User: The target is [ribosomal protein bS18]-alanine N-acetyltransferase from Bacillota: MTVNMRLMREEDLDAVAEIEKLSFPTPWSRDIYKEELTENKFAHYYVIENNQGVVGFIGAWIIFDEIQVTNFAVLPSERTRGYGHMLFQYLINKALLKGGRLMSLEVRESNVAAQKLYQSFGLKKAGIRKRYYTDNNEDAIVMWVEL

The starting nanobody, numbered sequentially, is: QVQLVESGGGSVQAGGSLRLSCAASGNTSSIRLMGWFRQAPGKEREGVAALYIVIGKTYYADSVKGRFTVSLDNAKNTVYLQMNSLKPEDTALYYCAAGTMYSRFGELDEQYYDYWGQGTQVTVSA

A model of the two together, with the target as the first chain:
Amino acid sequence: MTVNMRLMREEDLDAVAEIEKLSFPTPWSRDIYKEELTENKFAHYYVIENNQGVVGFIGAWIIFDEIQVTNFAVLPSERTRGYGHMLFQYLINKALLKGGRLMSLEVRESNVAAQKLYQSFGLKKAGIRKRYYTDNNEDAIVMWVEL
Amino acid sequence: QVQLVESGGGSVQAGGSLRLSCAASGNTSSIRLMGWFRQAPGKEREGVAALYIVIGKTYYADSVKGRFTVSLDNAKNTVYLQMNSLKPEDTALYYCAAGTMYSRFGELDEQYYDYWGQGTQVTVSA
Repeated sequence: MTVNMRLMREEDLDAVAEIEKLSFPTPWSRDIYKEELTENKFAHYYVIENNQGVVGFIGAWIIFDEIQVTNFAVLPSERTRGYGHMLFQYLINKALLKGGRLMSLEVRESNVAAQKLYQSFGLKKAGIRKRYYTDNNEDAIVMWVEL
Repeated sequence: QVQLVESGGGSVQAGGSLRLSCAASGNTSSIRLMGWFRQAPGKEREGVAALYIVIGKTYYADSVKGRFTVSLDNAKNTVYLQMNSLKPEDTALYYCAAGTMYSRFGELDEQYYDYWGQGTQVTVSA
């Protein structure tokens, strides 16, 4: 099985929208991703693909030395194959090349699996944003690391 | 610490225009997101418009799209809200707010804003 990571392209957006729909209760539309790819010069989105196609993606806004992870998902049927770890490492490597140094993100308090992944990369809890997720008013844990 | 001072409120007849200003001072380099909120009597405070400082991307509540424009004068550390085609339902106390994090889920939600101005009154008569 061949695994490849690369920049997200407009041709990926149908697959990305499907992963979004399966992963998030308030998914971004295909048009929002198109705008990120074509209009936001600070946005950097990457995909992971295998012989079945695009199975995950990660995105961030990289502004000077700051990296804000925006979206991160792996197709549910393809989880447990290490793709999440590969994508996150890939983002870190790309962000470092662009001068990024300070990485932050928000994660659901209930999403223990994602929190453990982030901790394995050295991210630490830095705060709480109360009622951050509007679908169920769940708090977000703010996590960050200096790379 | 960041200080925010709104100005430009007043009374106008329906169909008119006003421009609100929000002057930022203090540690303004920490600001990532600027927003305008409003609170009408007896209502909860609601987000109206937001602007990401470096990115330049703007966001608007549906009720004001096409009528309101948020903009930034970097040299003056001042954010503006141009309000055109005003309606009586736009009557409210308008607040400027600043956030120190980039957040794609909270542009119009007050939880993502760390600093607040005192507000400026806008009154739109029929």

Advisor: All structures and binding changes here come from computational prediction, not measurement.

User: In the first trial, should R32→M/Y112→W/D114→E be avoided?

Advisor: Yes, predicted binding drops. Neither the starting nanobody nor this CDR1 and CDR3 variant can be placed reliably on the target, so contacts cannot explain why. The starting design remains the template.

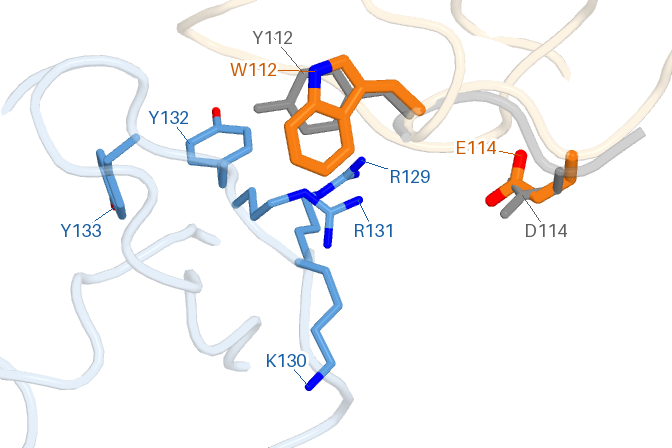
Y112→W/D114→E near target R129 to Y133, with old side chains gray, new ones orange and target residues blue. Throughout, dashed lines are the polar contacts of just the one model drawn; only those that persist from model to model count as bonds in the text.

User: Imagine the template with only M101→Y. How would its affinity compare?

Advisor: Predicted affinity is higher. A credible pose now appears, with Y101 in CDR3 resting against target R129. A flat aromatic ring suits arginine's broad, charged face and may anchor the loop better than flexible methionine. This becomes the template.

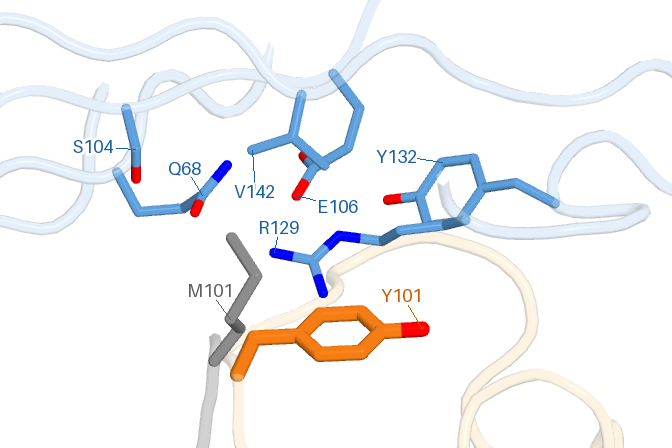
M101→Y near target Q68, E106, R129 and Y132.

User: What happens to binding with Q111→H?

Advisor: It is predicted to go down. Q111 in CDR3 hydrogen-bonds to the backbone of target R131, whereas histidine here lies against target T134 instead. Binder K57 also switches its salt bridge from target E36 to E35. Losing the backbone bond may be the cost, and the template keeps Q111.

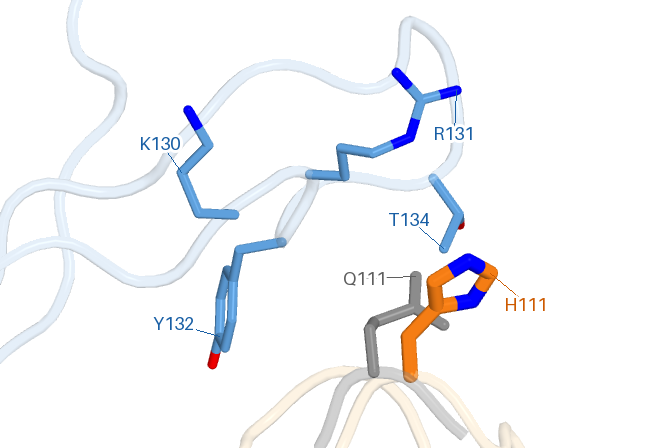
Q111→H near target R131, Y132 and T134.

User: Is binding increased, decreased or unchanged by Y102→W/S103→A?

Advisor: Decreased, in the prediction. Like the tyrosine, W102 in CDR3 contacts target strand residues W61, I63 and Q68, and it adds a hydrogen bond to target E66. Alanine lacks the hydroxyl that bonds S103 to target Y132, and only grazes that residue and target W61. Neither change can be blamed individually, and neither is kept.

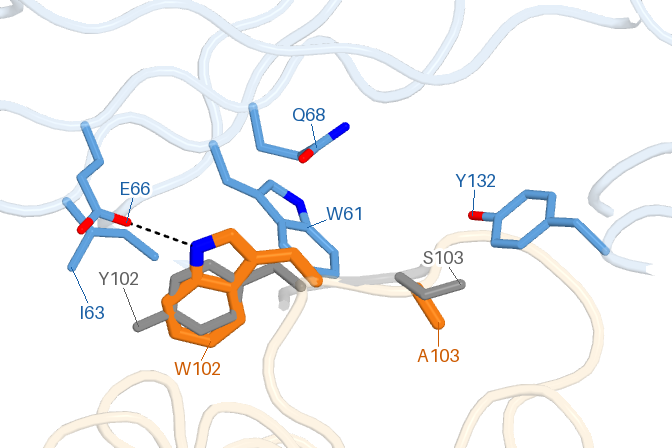
Y102→W/S103→A near target W61, I63, E66, Q68 and Y132.

User: Does the nanobody bind better with K57→R/Y102→W/F105→I?

Advisor: No, it is predicted to bind worse. In the template, K57 in CDR2 pairs with target E36, Y102 covers the target's strands, and F105 leans on target Y132. The variant has no dependable pose. Both trials containing W102 lose ground, hinting that the larger ring fits poorly, though it is never alone. The template stands.

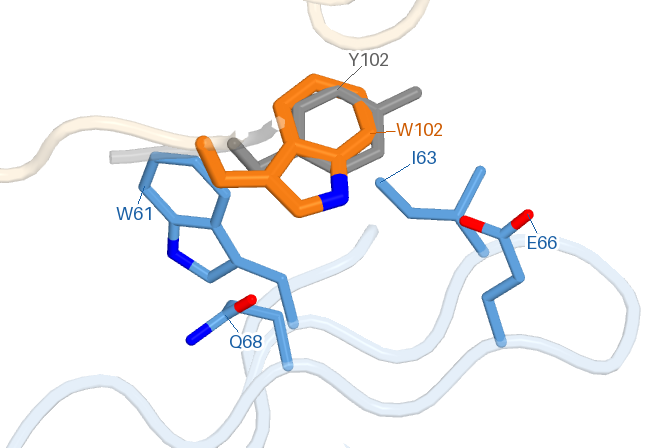
Y102→W near target W61, I63, E66 and Q68.

User: Should R32→Q/Y112→V be avoided?

Advisor: Yes, predicted binding falls sharply. Binder R32 forms a salt bridge with target E66, while Y112 lies against target Y132 and hydrogen-bonds to its backbone. Glutamine lacks the charge, and valine has neither ring nor hydroxyl. The pose becomes uncertain, possibly through either loss, and the template is unchanged.

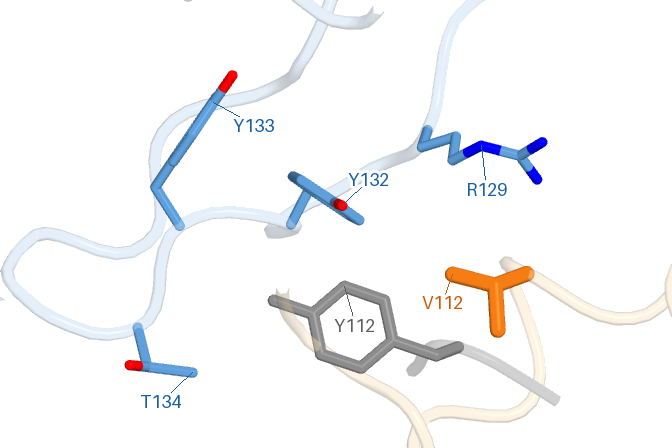
Y112→V near target R129, Y132, Y133 and T134.

User: Imagine a version with R32→Y/R104→G/Y112→R. How would its affinity compare?

Advisor: Predicted affinity is much lower, and no reliable pose emerges. The side chains engaging target E66 and Y132 are replaced again. So is binder R104, which pairs with target E20, contacts target W28 and T70, and makes a backbone hydrogen bond to W28. Glycine removes its charge and bulk and may loosen CDR3. The effects cannot be separated, and nothing carries forward.

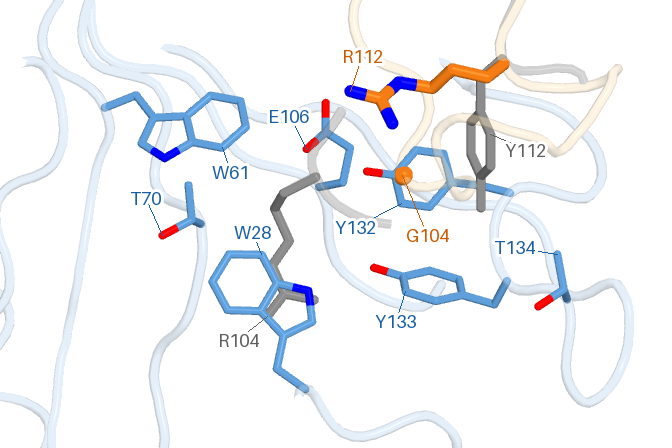
R104→G/Y112→R laid onto the template's pose, near target W28, T70 and Y132.

User: What happens to binding with K57→R/G99→R/Q111→H?

Advisor: It is predicted to rise greatly. Where K57 pairs with target E36, R57 bridges to target helix residues E35 and E39 and bonds to the E39 backbone. H111 keeps glutamine's hydrogen bond to the target R131 backbone and also nestles against that residue. Position 99 makes no consistent target contact before or after.

Binder R104 gains a salt bridge to target E35 while giving up its bond to W28 and contact with T70. Since Q111→H alone is unfavorable, its effect seems to depend on its companions, and no single change earns the credit. All three enter the template.

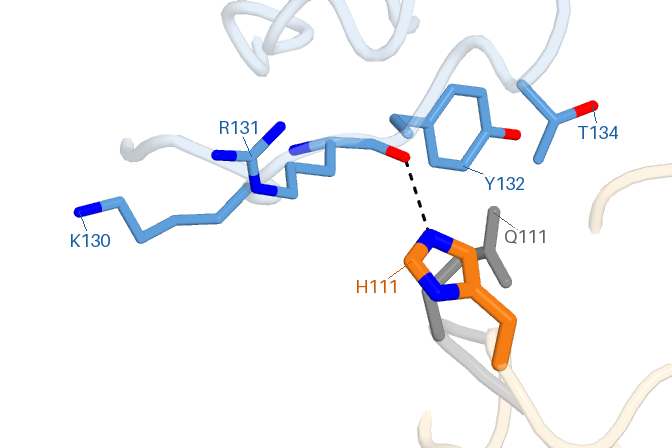
Q111→H near target K130, R131, Y132 and T134.

User: How would you classify the effect of S103→A/F105→I on binding?

Advisor: As a large predicted increase. A103 gives up serine's hydrogen bond to target Y132 and only brushes the nearby surface. I105 sits against target Y132, which F105 hardly reaches in the current template. In CDR2, R57 settles against target E35 and E39, and Y59 gains a hydrogen bond to E35.

The smaller side chains may let the nanobody seat more closely. Each also appears in an unfavorable trial with W102, adding to the suspicion about that tryptophan. Both join the template.

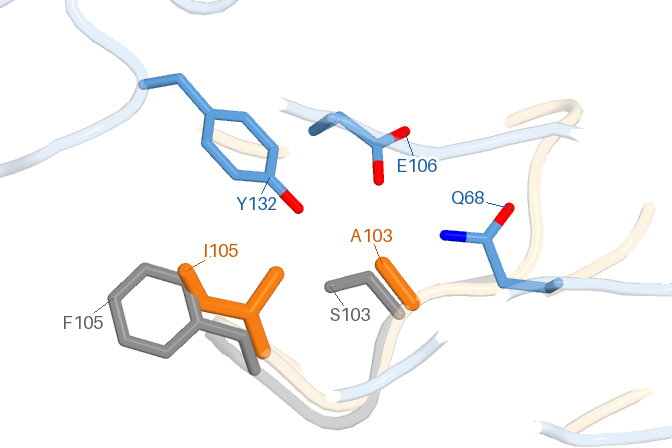
S103→A/F105→I near target Q68, E106 and Y132.

User: Does it bind better with R57→S/Y102→F/Y112→K?

Advisor: No, predicted binding is much worse. S57 loses the bridges to target E35 and E39 and just skims target N40. F102 preserves the ring contacts, but the backbone hydrogen bond to target Q68 disappears. K112 still engages target Y132 but not T134. Binder Y59 and R104 also let go of target E35. With losses this widespread, the cause is unclear, and the template stays.

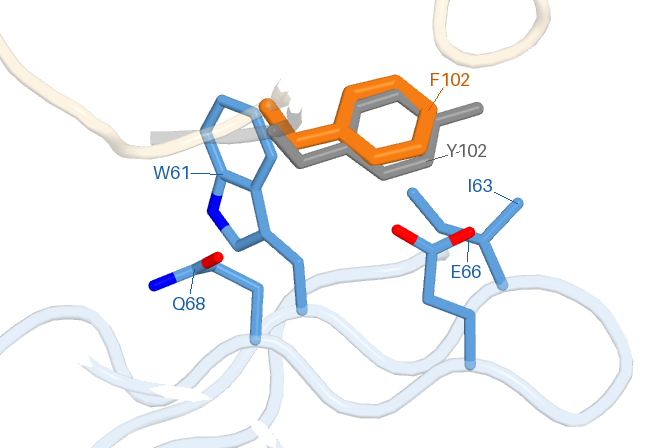
Y102→F near target W61, I63, E66 and Q68.

User: Should Y101→I/H111→Y be avoided?

Advisor: Yes, the prediction shows a steep drop and no trustworthy pose. Binder Y101 lies against target R129 and Y132, and branched isoleucine cannot offer the same flat face. Tyrosine at 111 may be too long to reproduce histidine's bond to the target R131 backbone. Either could matter, and neither is adopted.

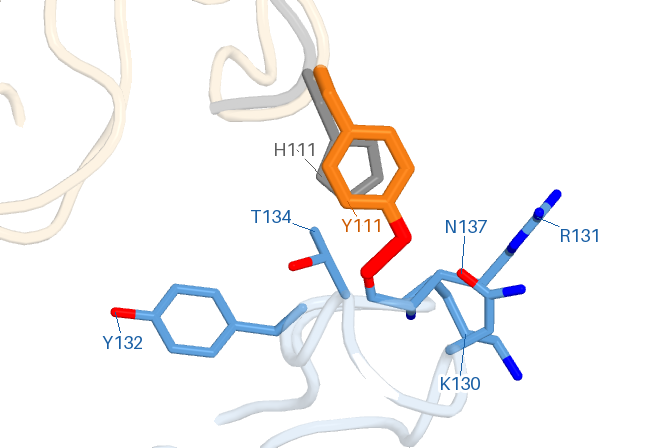
H111→Y near target R131, Y132, T134 and N137.

User: Imagine the template with only I105→D. How would its affinity compare?

Advisor: Predicted affinity is lower. I105 contacts target Y132, while aspartate finds no lasting partner. Binder V54 also loses target F42, and Y102 loses its backbone bond to target Q68. A short, charged group probably suits the aromatic surface poorly, with effects that spread across the interface. I105 stays.

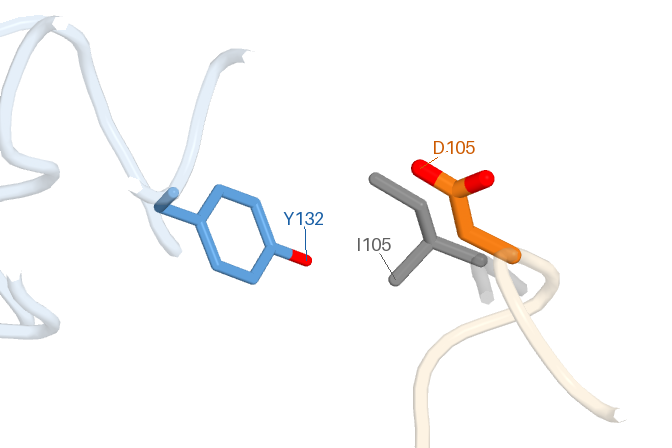
I105→D near target Y132.

User: What happens to binding with R32→A/Y52→G?

Advisor: It is predicted to fall a long way. A32 cannot form the salt bridge to target E66, and G52 removes the CDR2 ring resting on target W61. Neither new residue keeps a stable contact. Binder Y59 also leaves target E35, and R57 fits less closely against target E39. Stripping both side chains plausibly undermines the seating of CDR2, so the template retains them.

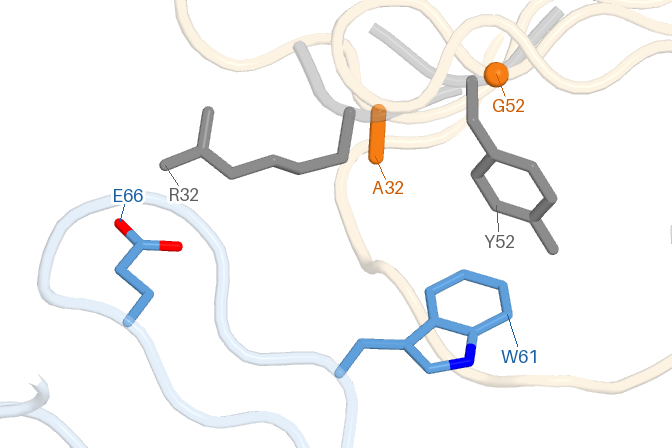
R32→A/Y52→G near target W61 and E66.

User: Is binding increased, decreased or unchanged by Y52→L/I55→T/H111→Q?

Advisor: Greatly decreased, by the prediction. L52 still reaches target W61, but the smaller, more polar T55 loses it, keeping only target F42 and I63. Q111 preserves the bond to the target R131 backbone without histidine's snug fit. Binder V54 loses target F42, and R57 loses target E39. Thinner coverage of the hydrophobic patch may contribute, though no change is isolated. The template holds.

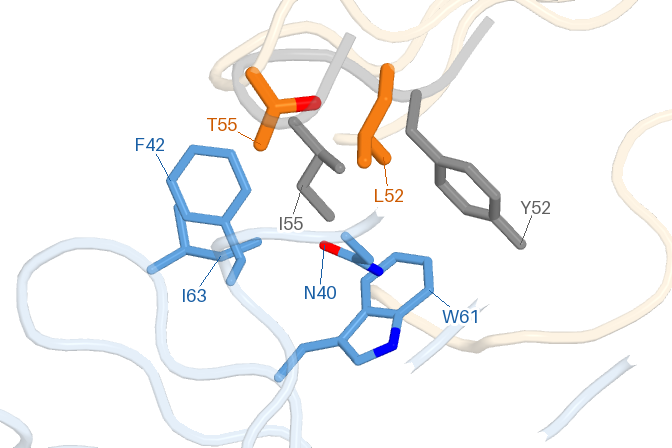
Y52→L/I55→T near target F42, W61 and I63.

User: Does it bind better with A103→L/Y112→R?

Advisor: No, it is predicted to bind far worse, and its placement is uncertain. Binder A103 lightly touches target W61, Q68, E106 and Y132, so leucine may crowd that space. R112 replaces the ring that lies against target Y132 and T134. Both explanations are inferences, and neither change is kept.

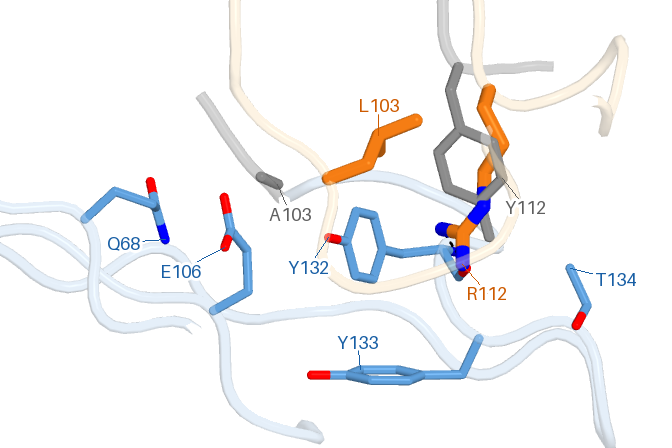
A103→L/Y112→R near target Q68, E106, Y132 and T134.

User: Should Y101→R be avoided?

Advisor: Yes, predicted binding drops heavily. R101 trades the ring contacts with target R129 and Y132 for a salt bridge to target E106 and hydrogen bonds to target Q68 and S104. Binder D114 gains a bridge to target R129, while Y102 loses its backbone bond to Q68. The new polar links apparently cannot replace the aromatic fit, perhaps because burying them costs favorable interactions with water. Y101 stays.

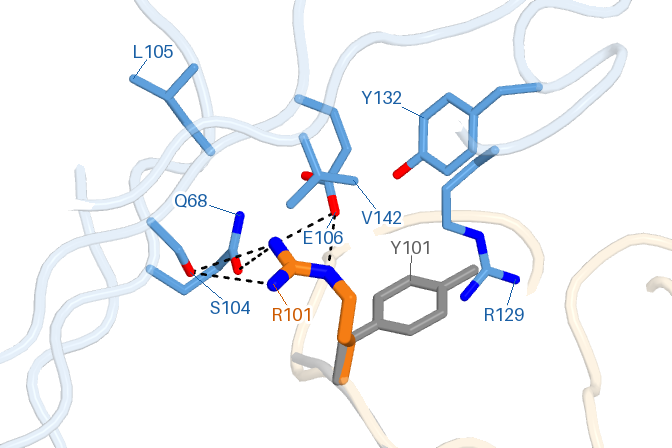
Y101→R near target Q68, S104, E106, R129 and Y132.

User: Imagine the template with only R57→S. How would its affinity compare?

Advisor: Predicted affinity is roughly unchanged. Serine gives up the salt bridges to target E35 and E39 and only grazes target N40, so those bridges seem to add little net strength. The large loss with R57→S/Y102→F/Y112→K therefore probably involves the changes at 102 or 112. With no gain, the template keeps R57.

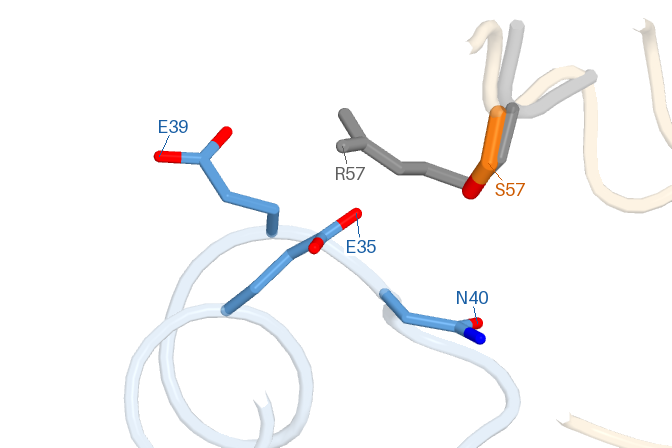
R57→S near target E35, E39 and N40.

User: What happens to binding with V54→F/Y102→S/H111→Y?

Advisor: It is predicted to plunge, leaving no convincing pose. Binder V54 fits against target F42, I63 and F64, where phenylalanine may be too bulky. S102 removes the ring covering target W61, I63, E66 and Q68, and Y111 again replaces the histidine at target R131. Their shares of the loss are unknown, and the template stands.

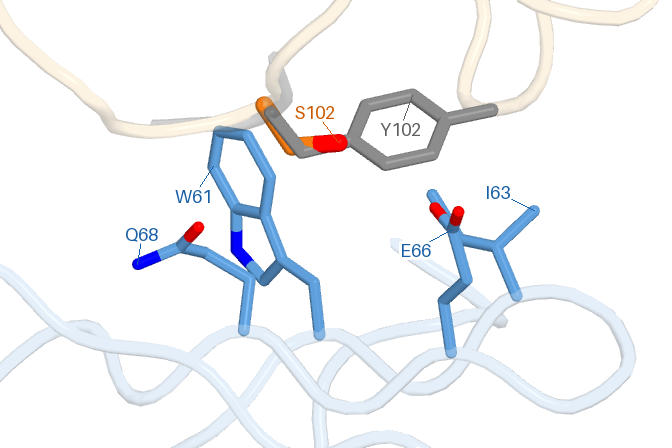
Y102→S near target W61, I63, E66 and Q68.

User: Which design is best overall?

Advisor: The one carrying K57→R/G99→R/M101→Y/S103→A/F105→I/Q111→H. It has a confidently modelled interface and is predicted to bind far better than the start.

Its sequence is: QVQLVESGGGSVQAGGSLRLSCAASGNTSSIRLMGWFRQAPGKEREGVAALYIVIGRTYYADSVKGRFTVSLDNAKNTVYLQMNSLKPEDTALYYCAARTYYARIGELDEHYYDYWGQGTQVTVSA

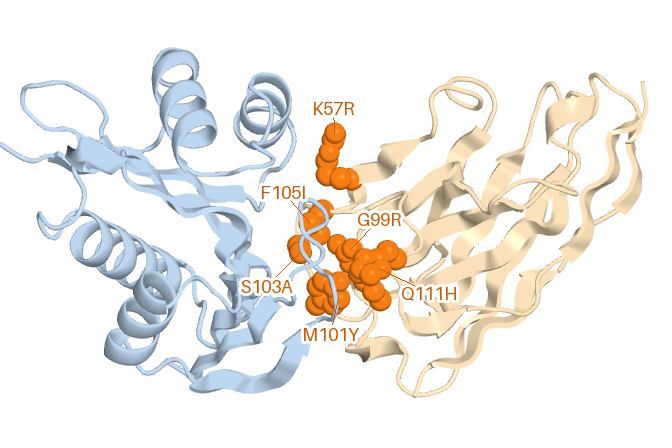
The final complex, with the target pale blue, the binder pale orange and side chains that differ from the start as orange spheres.

User: What does this target want from a binder?

Advisor: The predictions favor close aromatic and hydrophobic contact, supported by backbone hydrogen bonds. Single changes give the clearest evidence for tyrosine at binder 101, against target R129 and Y132, and for a nonpolar residue such as isoleucine at 105, also against Y132.

Combined changes suggest keeping binder Y102 over target W61, I63 and Q68, Y112 at target Y132 and T134, and a small residue at 103. H111 suits target R131, but only with the right companions. In CDR2, Y52, V54 and I55 cover the hydrophobic patch of target F42, W61, I63 and F64. Binder R32 complements target E66, R104 pairs with target E35 and E36, and Y59 bonds to E35, while the charge at 57 looks dispensable.

The predictions argue against arginine at 101 and aspartate at 105 and, less directly, against replacing Y102 or Y112, adding bulk at 54, 103 or 111, or trimming R32, Y52, I55 or R104. Above all, they favor preserving the aromatic fit over trading it for extra salt bridges.